# A nanobody against a bacterial XRE family transcriptional regulator

The target is a bacterial XRE family transcriptional regulator: MATKTKQQTWLKHQRLRKGLTQKDVASKANIARTTYASIEQGERNASVPTAKAIADVLDFDWTLFFDDQVRDSSSGKNTA

The starting nanobody, numbered sequentially rather than by an antibody scheme: ELQLVESGGGLVQAGGSLTVSCAASGDISSLESMGWSRQAPGKERELVATIFRSGVIYYADTVKGRFTISRDNAKNTLYLQMNSLKPEDTAMYYCAALDSPNSKLFTHWGQGTQVTVSG

Backbone model:
Amino acid sequence: MATKTKQQTWLKHQRLRKGLTQKDVASKANIARTTYASIEQGERNASVPTAKAIADVLDFDWTLFFDDQVRDSSSGKNTA
Amino acid sequence: ELQLVESGGGLVQAGGSLTVSCAASGDISSLESMGWSRQAPGKERELVATIFRSGVIYYADTVKGRFTISRDNAKNTLYLQMNSLKPEDTAMYYCAALDSPNSKLFTHWGQGTQVTVSG
Repeated sequence: MATKTKQQTWLKHQRLRKGLTQKDVASKANIARTTYASIEQGERNASVPTAKAIADVLDFDWTLFFDDQVRDSSSGKNTA
Repeated sequence: ELQLVESGGGLVQAGGSLTVSCAASGDISSLESMGWSRQAPGKERELVATIFRSGVIYYADTVKGRFTISRDNAKNTLYLQMNSLKPEDTAMYYCAALDSPNSKLFTHWGQGTQVTVSG
């Protein structure tokens, strides 16, 4: 798995697991939809307050935004 | 410990169809998600499809409209029906599962089944 194209889908999957659109999450987290979209695409890092707001909406541990554990298991980097 | 074993791979001509299966050693109904990833020689592993506990489904753009993921909780089995196969679909296909929303990565993986598309 190439690191720059490794699945930046973990946040998308958290959203899909809850059945929400990007607009839904942004609205509930009180952030701009474009901000949420950029974070989900990996184009922008979430600040701690934004990470906590998103994680609260999506019901997961906000510290995942800052967890460097992602590695491809077959090549030393994971498939997240 | 949950074990995943894929089967059903093989050689198929371009345009053909194939279904791969993933048998789980335990109850899959409580898993957060299960999915299929694939890896072609010399390429990175690519997520193909995911099915969530809720029934929500995700497909990679490269397979959308051609592949169908499904699961049978009573049989603890995950399926991937692959239609309109192309040589580019040639890869080792891996079944994977996530048991918690608090991991970025699938926590359980099978050993894979080879799918080879000729033509």

All structures and binding effects described here are computed predictions that only experiments could confirm.

## CDR2 and the helix around Leu16

The first variant carries Val56Trp, at a CDR2 position where the binder's valine rests against target Leu16. By the score it is inferior to the starting design, which remains the incumbent, the best design so far and the basis of the next variant. No reliable pose emerges, so the idea that an indole is too bulky here is only an inference.

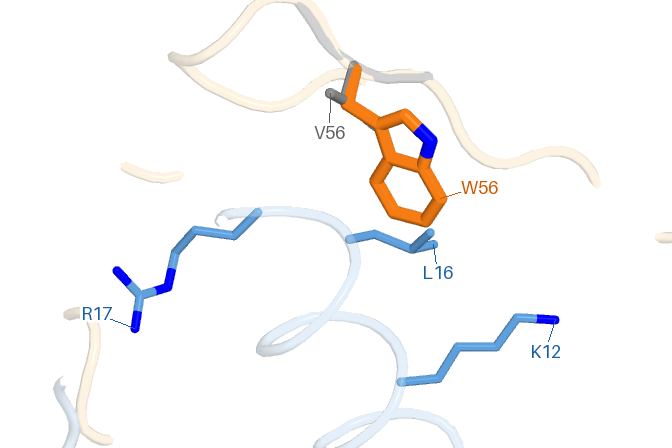
Val56Trp overlaid on the earlier pose near Lys12, Leu16 and Arg17, with the old side chain gray, the new one orange and target residues blue. Dashes in these pictures mark polar contacts in a single prediction; the discussion ignores those that don't recur across predictions.

Phe52Asp/Tyr58Trp alters two aromatic residues: Phe52 lies against target His13, Leu16 and Arg17, and Tyr58 against Lys12 and Leu16. The pair proves inferior, and its placement on the target is uncertain. Putting a carboxylate against Leu16 may be costly, but neither substitution can be blamed alone.

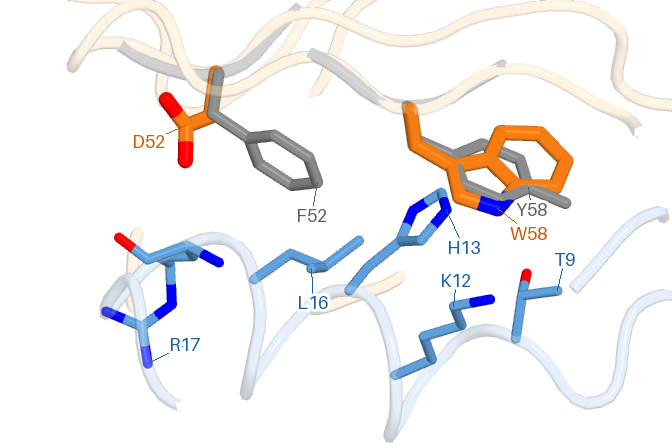
Phe52Asp/Tyr58Trp overlaid on the earlier pose, with target Lys12, His13, Leu16 and Arg17.

## CDR3 and the target's C-terminal region

Lys104Pro replaces a CDR3 lysine that contacts target Trp10, Leu64 and Val70 and donates hydrogen bonds to the backbone of Leu64 and Asp67. The variant is inferior to the incumbent and yields no dependable model of the complex. Proline cannot donate these bonds and also constrains the loop, either of which could matter.

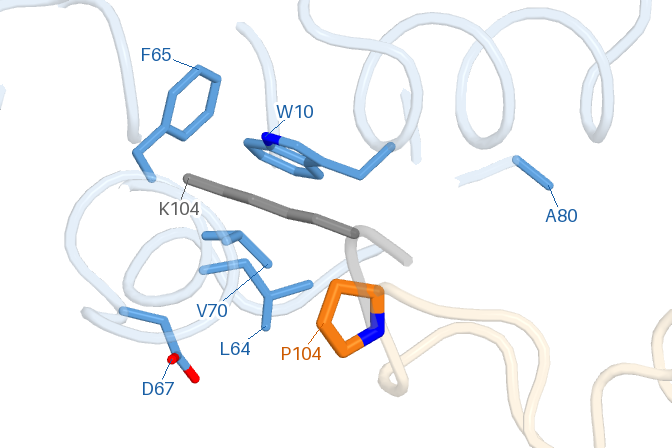
Lys104Pro among target Trp10, Leu64, Asp67 and Val70.

Next door, Leu105Lys changes a leucine that touches target Val70, Asn78 and Thr79. The score is essentially unchanged, and the incumbent stays. The lysine finds no lasting partner, which suggests that the leucine's contacts contribute little.

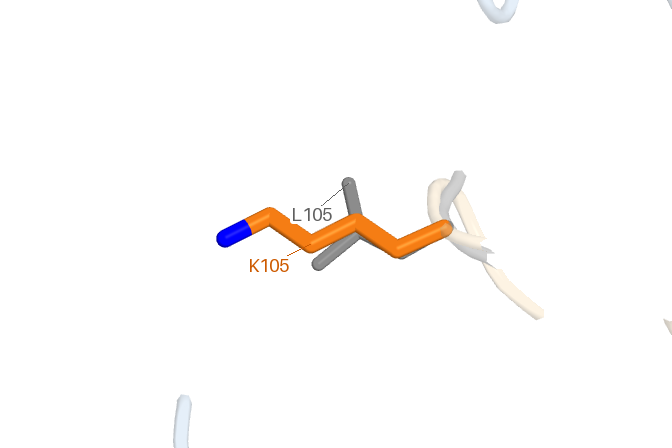
Leu105Lys with the old binder overlaid on the new pose and no target residue near enough to draw.

## Aromatic positions in CDR2 and CDR3

Tyr58Asp puts a short acidic side chain where the binder's tyrosine leans on target Lys12 and Leu16. This variant is far superior by the score and becomes the incumbent. Asp58 forms a salt bridge with Lys12 and a hydrogen bond to His13 while still touching Leu16. The pose shifts, bringing framework Trp109 against target Ser74. A carboxylate probably complements this basic stretch of helix better than a neutral ring does.

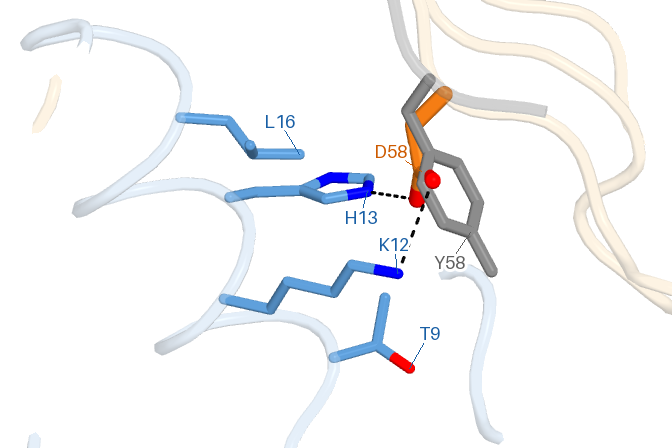
Tyr58Asp beside target Thr9, Lys12, His13 and Leu16.

Phe106Val shrinks a CDR3 residue that has no persistent contact with the target. The result is far inferior, with no trustworthy pose. Interface contacts do not explain the loss, although the ring may support the shape of the loop from within the nanobody.

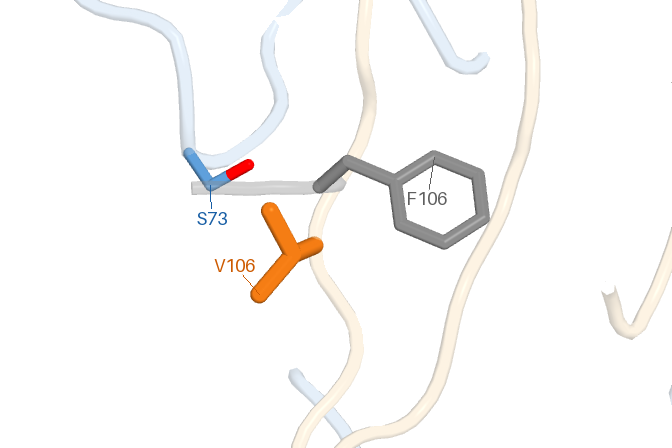
Phe106Val with target Ser73.

## Around Trp10 and Leu64

In Asn102Val/Lys104Ser, two CDR3 side chains change together. In the incumbent, Asn102 touches target Asp61 and hydrogen-bonds to its backbone, while Lys104 lies along Trp10 and Leu64 and bonds to the backbone of Leu64 and Asp67. The score rates the variant inferior. Val102 has no stable contact, and Ser104 makes only a backbone-to-backbone bond with target Ala80. In the shifted pose, binder Pro101 also loses target Gln14 and Arg17, so the pair appears to unseat much of the loop.

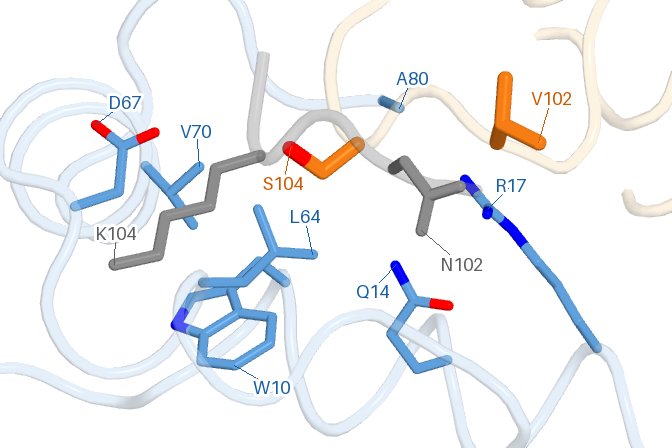
Asn102Val/Lys104Ser with target Trp10, Gln14, Arg17, Leu64, Asp67 and Ala80.

Phe52Tyr/Lys104Arg adds a hydroxyl to the ring covering target His13, Leu16 and Arg17, and enlarges the basic residue beside Trp10 and Leu64. This combination is also inferior. The binder moves, with Tyr52 now against Trp10 and His13, and Arg104 keeps the bond to Leu64 but not that to Asp67. Binder Glu32 and Ser54 gain hydrogen bonds to His13, but Asp58 loses both its polar interactions, which may be the greater cost.

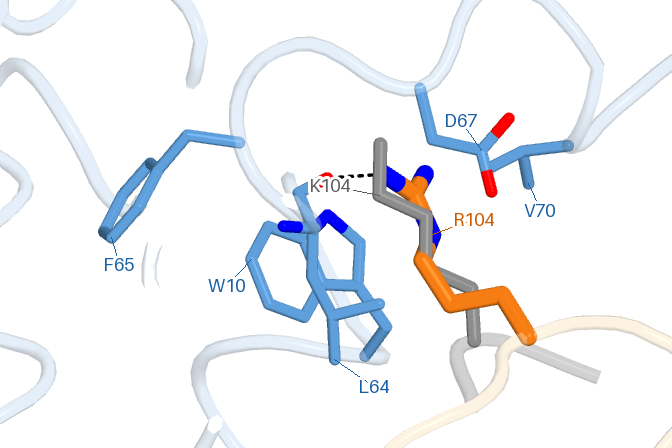
The Lys104Arg substitution of this pair, with target Trp10, Leu64, Phe65, Asp67 and Val70.

Asn102Lys/Lys104Arg replaces the binder side chains that bond to the target backbone at Asp61, Leu64 and Asp67. It comes out inferior to the incumbent. Although the pose shifts, Arg104 preserves the lysine's contacts and adds target Gln69, whereas Lys102 merely grazes Leu64. The missing bond to Asp61 is a plausible cause.

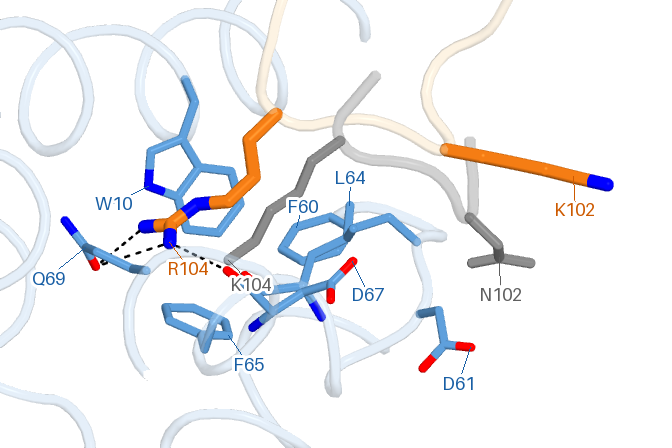
Asn102Lys/Lys104Arg with target Trp10, Asp61, Leu64, Asp67 and Gln69.

Lys104Arg alone changes just the lysine that meets target Trp10, Leu64 and Asp67. It scores about level with the incumbent and is not carried forward. In an adjusted pose, arginine touches Trp10, Asp67 and Val70 and bonds to the backbone of Leu64 and Phe65. One long cationic donor apparently serves as well as another. The two preceding losses therefore probably involve Phe52Tyr and Asn102Lys, by themselves or in combination with the arginine.

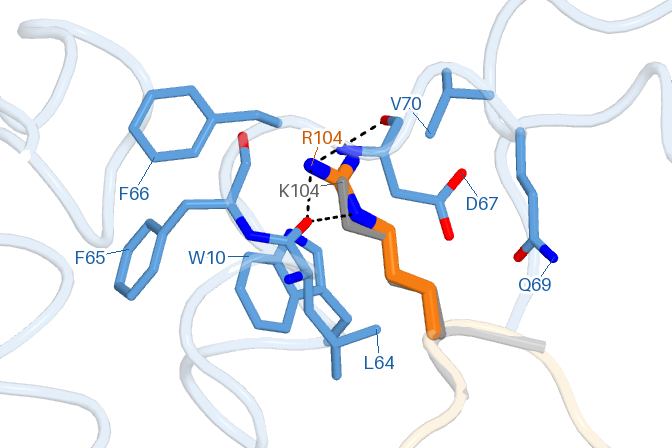
Lys104Arg with target Trp10, Leu64, Phe65, Asp67 and Val70.

Lys104Asn exchanges the same lysine, with its two bonds to the target backbone, for a shorter neutral amide. By the score this is far inferior. Asn104 still touches Trp10 and Leu64 but bonds to target Gln14 instead, and binder Asn102 loses its bond to Asp61. The site seems to need the reach, and perhaps the charge, that lets lysine or arginine engage the backbone carbonyls around Leu64.

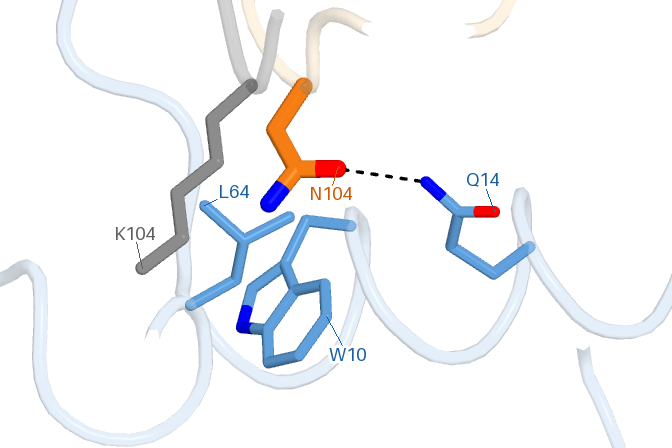
Lys104Asn with the old binder overlaid on the new pose, near target Trp10, Gln14 and Leu64.

## The basic helix face and the target's tail

Phe52Arg/Asp58Asn replaces the binder's ring over target His13, Leu16 and Arg17, along with the carboxylate paired with Lys12 and His13. The variant is far inferior and cannot be placed with confidence. Both substitutions make CDR2 more positive opposite Lys12 and Arg17, so a charge mismatch is likely, though their separate shares are unknown.

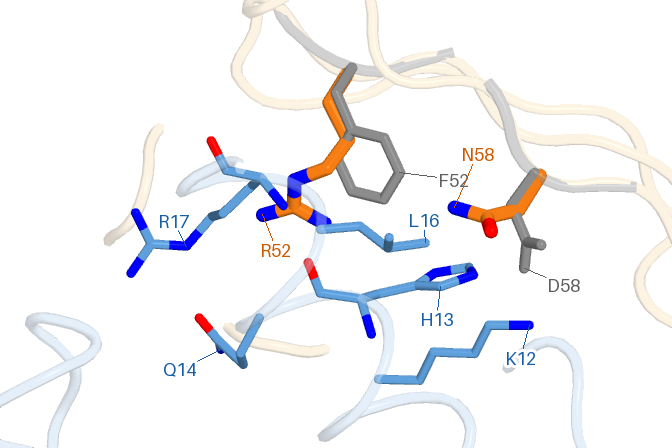
Phe52Arg/Asp58Asn overlaid on the earlier pose, with target Lys12, His13, Leu16 and Arg17.

Leu105Thr acts on a CDR3 leucine whose only partner in the incumbent is target Ser75. The variant is superior by the score, and the new incumbent carries both Asp58 and Thr105. Threonine makes no consistent contact in this model, and binder Trp109 parts from target Ser74, so the contacts do not account for the gain. A small polar residue may simply suit this edge of the interface.

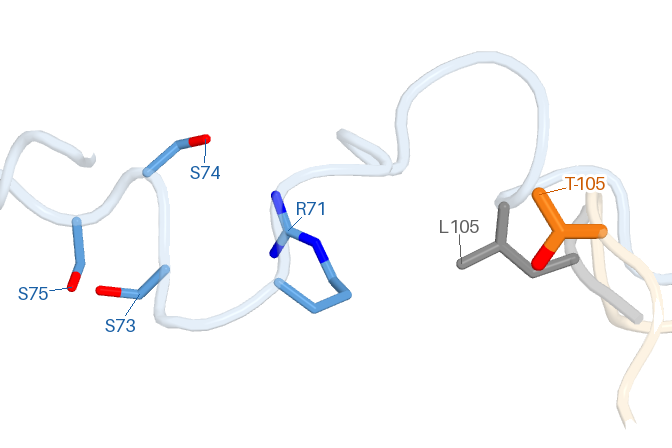
Leu105Thr near target Arg71, Ser73, Ser74 and Ser75.

Asp58Tyr restores the starting residue in place of the aspartate that engages target Lys12, His13 and Leu16. The reversion is inferior by a wide margin. Tyrosine touches all three residues but forms neither the salt bridge nor the hydrogen bond, and a new contact between binder Leu47 and His13 does not compensate. Polar pairing appears to count for more here than covering the surface.

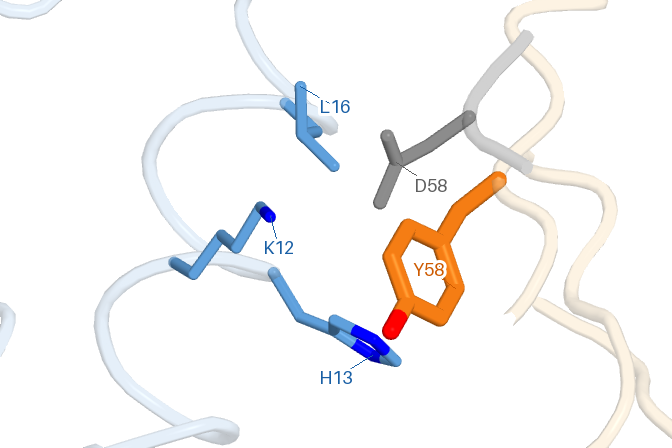
Asp58Tyr against target Lys12, His13 and Leu16.

Phe52Leu/Ser54Asn changes the CDR2 ring lying on target His13, Leu16 and Arg17, together with a serine that only brushes Arg17. The score places this variant superior, and both substitutions join the incumbent. Leu52 keeps all three of the ring's partners, while Asn54 hydrogen-bonds to the backbone of Leu16 and Arg17. As the pose shifts, framework Arg45 reaches target Asp72 and Asp58 leaves Leu16. Added hydrogen bonds with preserved nonpolar packing could explain the gain, but neither substitution is tested alone.

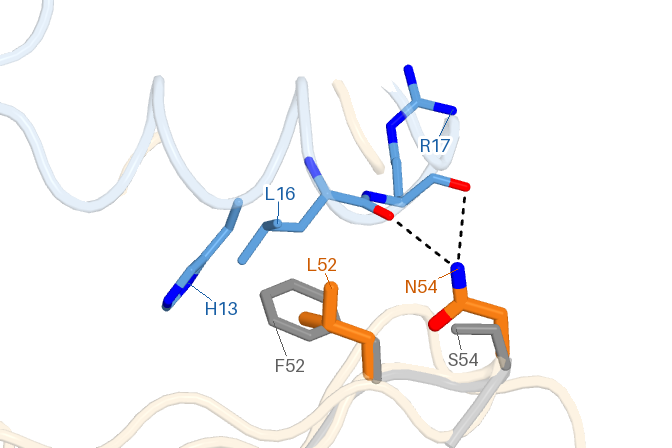
Phe52Leu/Ser54Asn with the old binder overlaid on the new pose, beside target His13, Leu16 and Arg17.

## Polar contacts of CDR2 and CDR3

Asp58Ile sets a branched hydrocarbon where the binder's aspartate holds a salt bridge to target Lys12 and a hydrogen bond to His13. The outcome is inferior by the score. Ile58 settles against His13 and Leu16 in a shifted pose, and binder Arg45 no longer rests on Asp72. As with tyrosine, packing seems a poor exchange for the carboxylate's interactions.

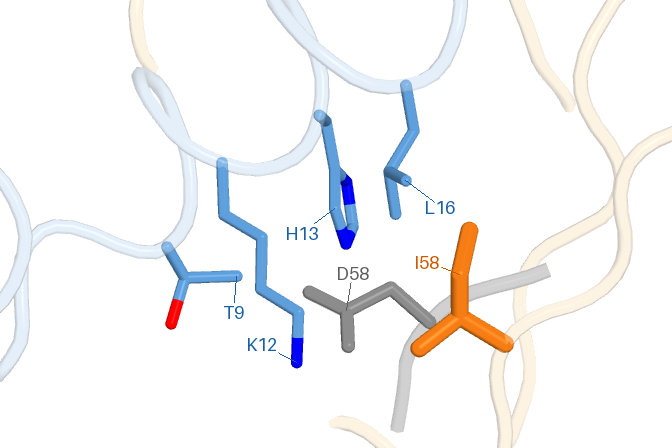
Asp58Ile with target Thr9, Lys12, His13 and Leu16.

Lys104Arg returns on the present incumbent, whose lysine still meets target Trp10 and Leu64 and bonds to the backbone of Leu64 and Asp67. The two designs score comparably, so lysine is retained. With some movement of the binder, arginine keeps the packing and the Leu64 bond, and bonds to target Gln8 in place of Asp67. The trade appears roughly even.

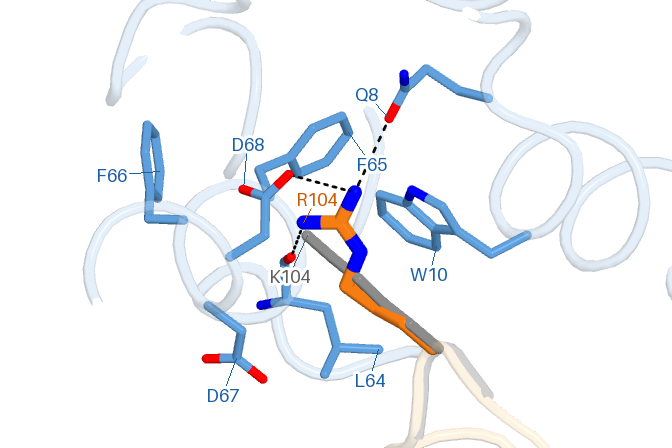
Lys104Arg with target Gln8, Trp10, Leu64 and Asp67.

Thr50Glu introduces another acid into CDR2, replacing a threonine that sits against target His13. This variant is inferior to the incumbent. Glu50 hydrogen-bonds to His13 and forms a salt bridge with target Arg71, and the altered pose adds bridges from binder Glu32 to Arg17 and from binder Arg45 to Asp72. Asp58, however, loses its packing against Lys12. The contacts offer no clear explanation, but the cost of stripping water from charged groups may outweigh the new pairings.

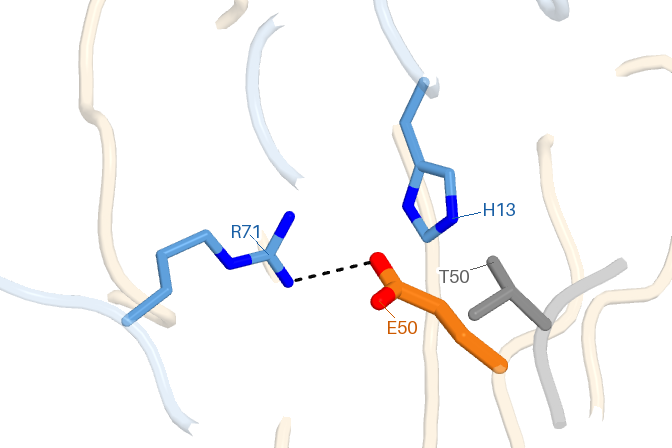
Thr50Glu with target His13 and Arg71.

## The whole interface

The best design overall carries Phe52Leu/Ser54Asn/Tyr58Asp/Leu105Thr. It is far superior to the start by the score, and its interface is predicted with confidence.

Its sequence is: ELQLVESGGGLVQAGGSLTVSCAASGDISSLESMGWSRQAPGKERELVATILRNGVIDYADTVKGRFTISRDNAKNTLYLQMNSLKPEDTAMYYCAALDSPNSKTFTHWGQGTQVTVSG

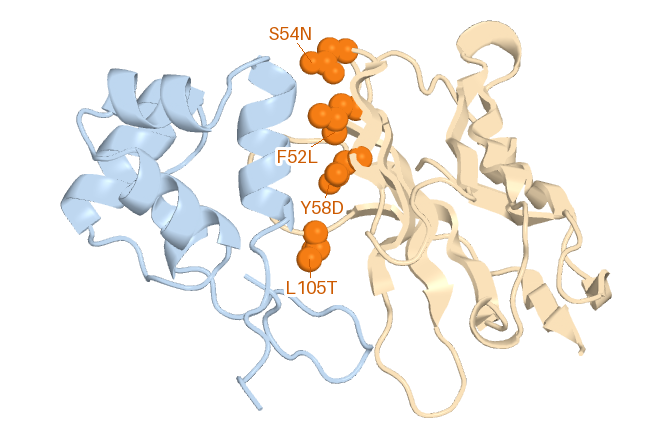
The final complex, with the target pale blue, the binder pale orange and the side chains that differ from the start as orange spheres.

The predictions favor a binder that engages two patches. On the target helix running from Lys12 to Arg17, the clearest preference is for aspartate at binder position 58, paired with Lys12 and His13. Beside it, Thr50, Leu52 and Val56 supply compact packing, and Asn54, favored together with Leu52, bonds to the target backbone. At the patch around target Trp10 and Leu64, the predictions favor a long cationic donor at binder position 104, either lysine or arginine. Binder Asn102 supports it by bonding to the backbone of Asp61, while Pro101 meets Gln14 and Arg17. Threonine is preferred at 105, where it touches target Val70 in the final model, and Phe106 is best kept despite its lack of steady contact.

The changes to avoid for predicted binding are tyrosine or isoleucine at 58, proline or asparagine at 104, tryptophan at 56, valine at 106 and glutamate at 50. Charged residues or tyrosine at 52 and replacements of Asn102 also look unfavorable, although that evidence comes only from paired substitutions.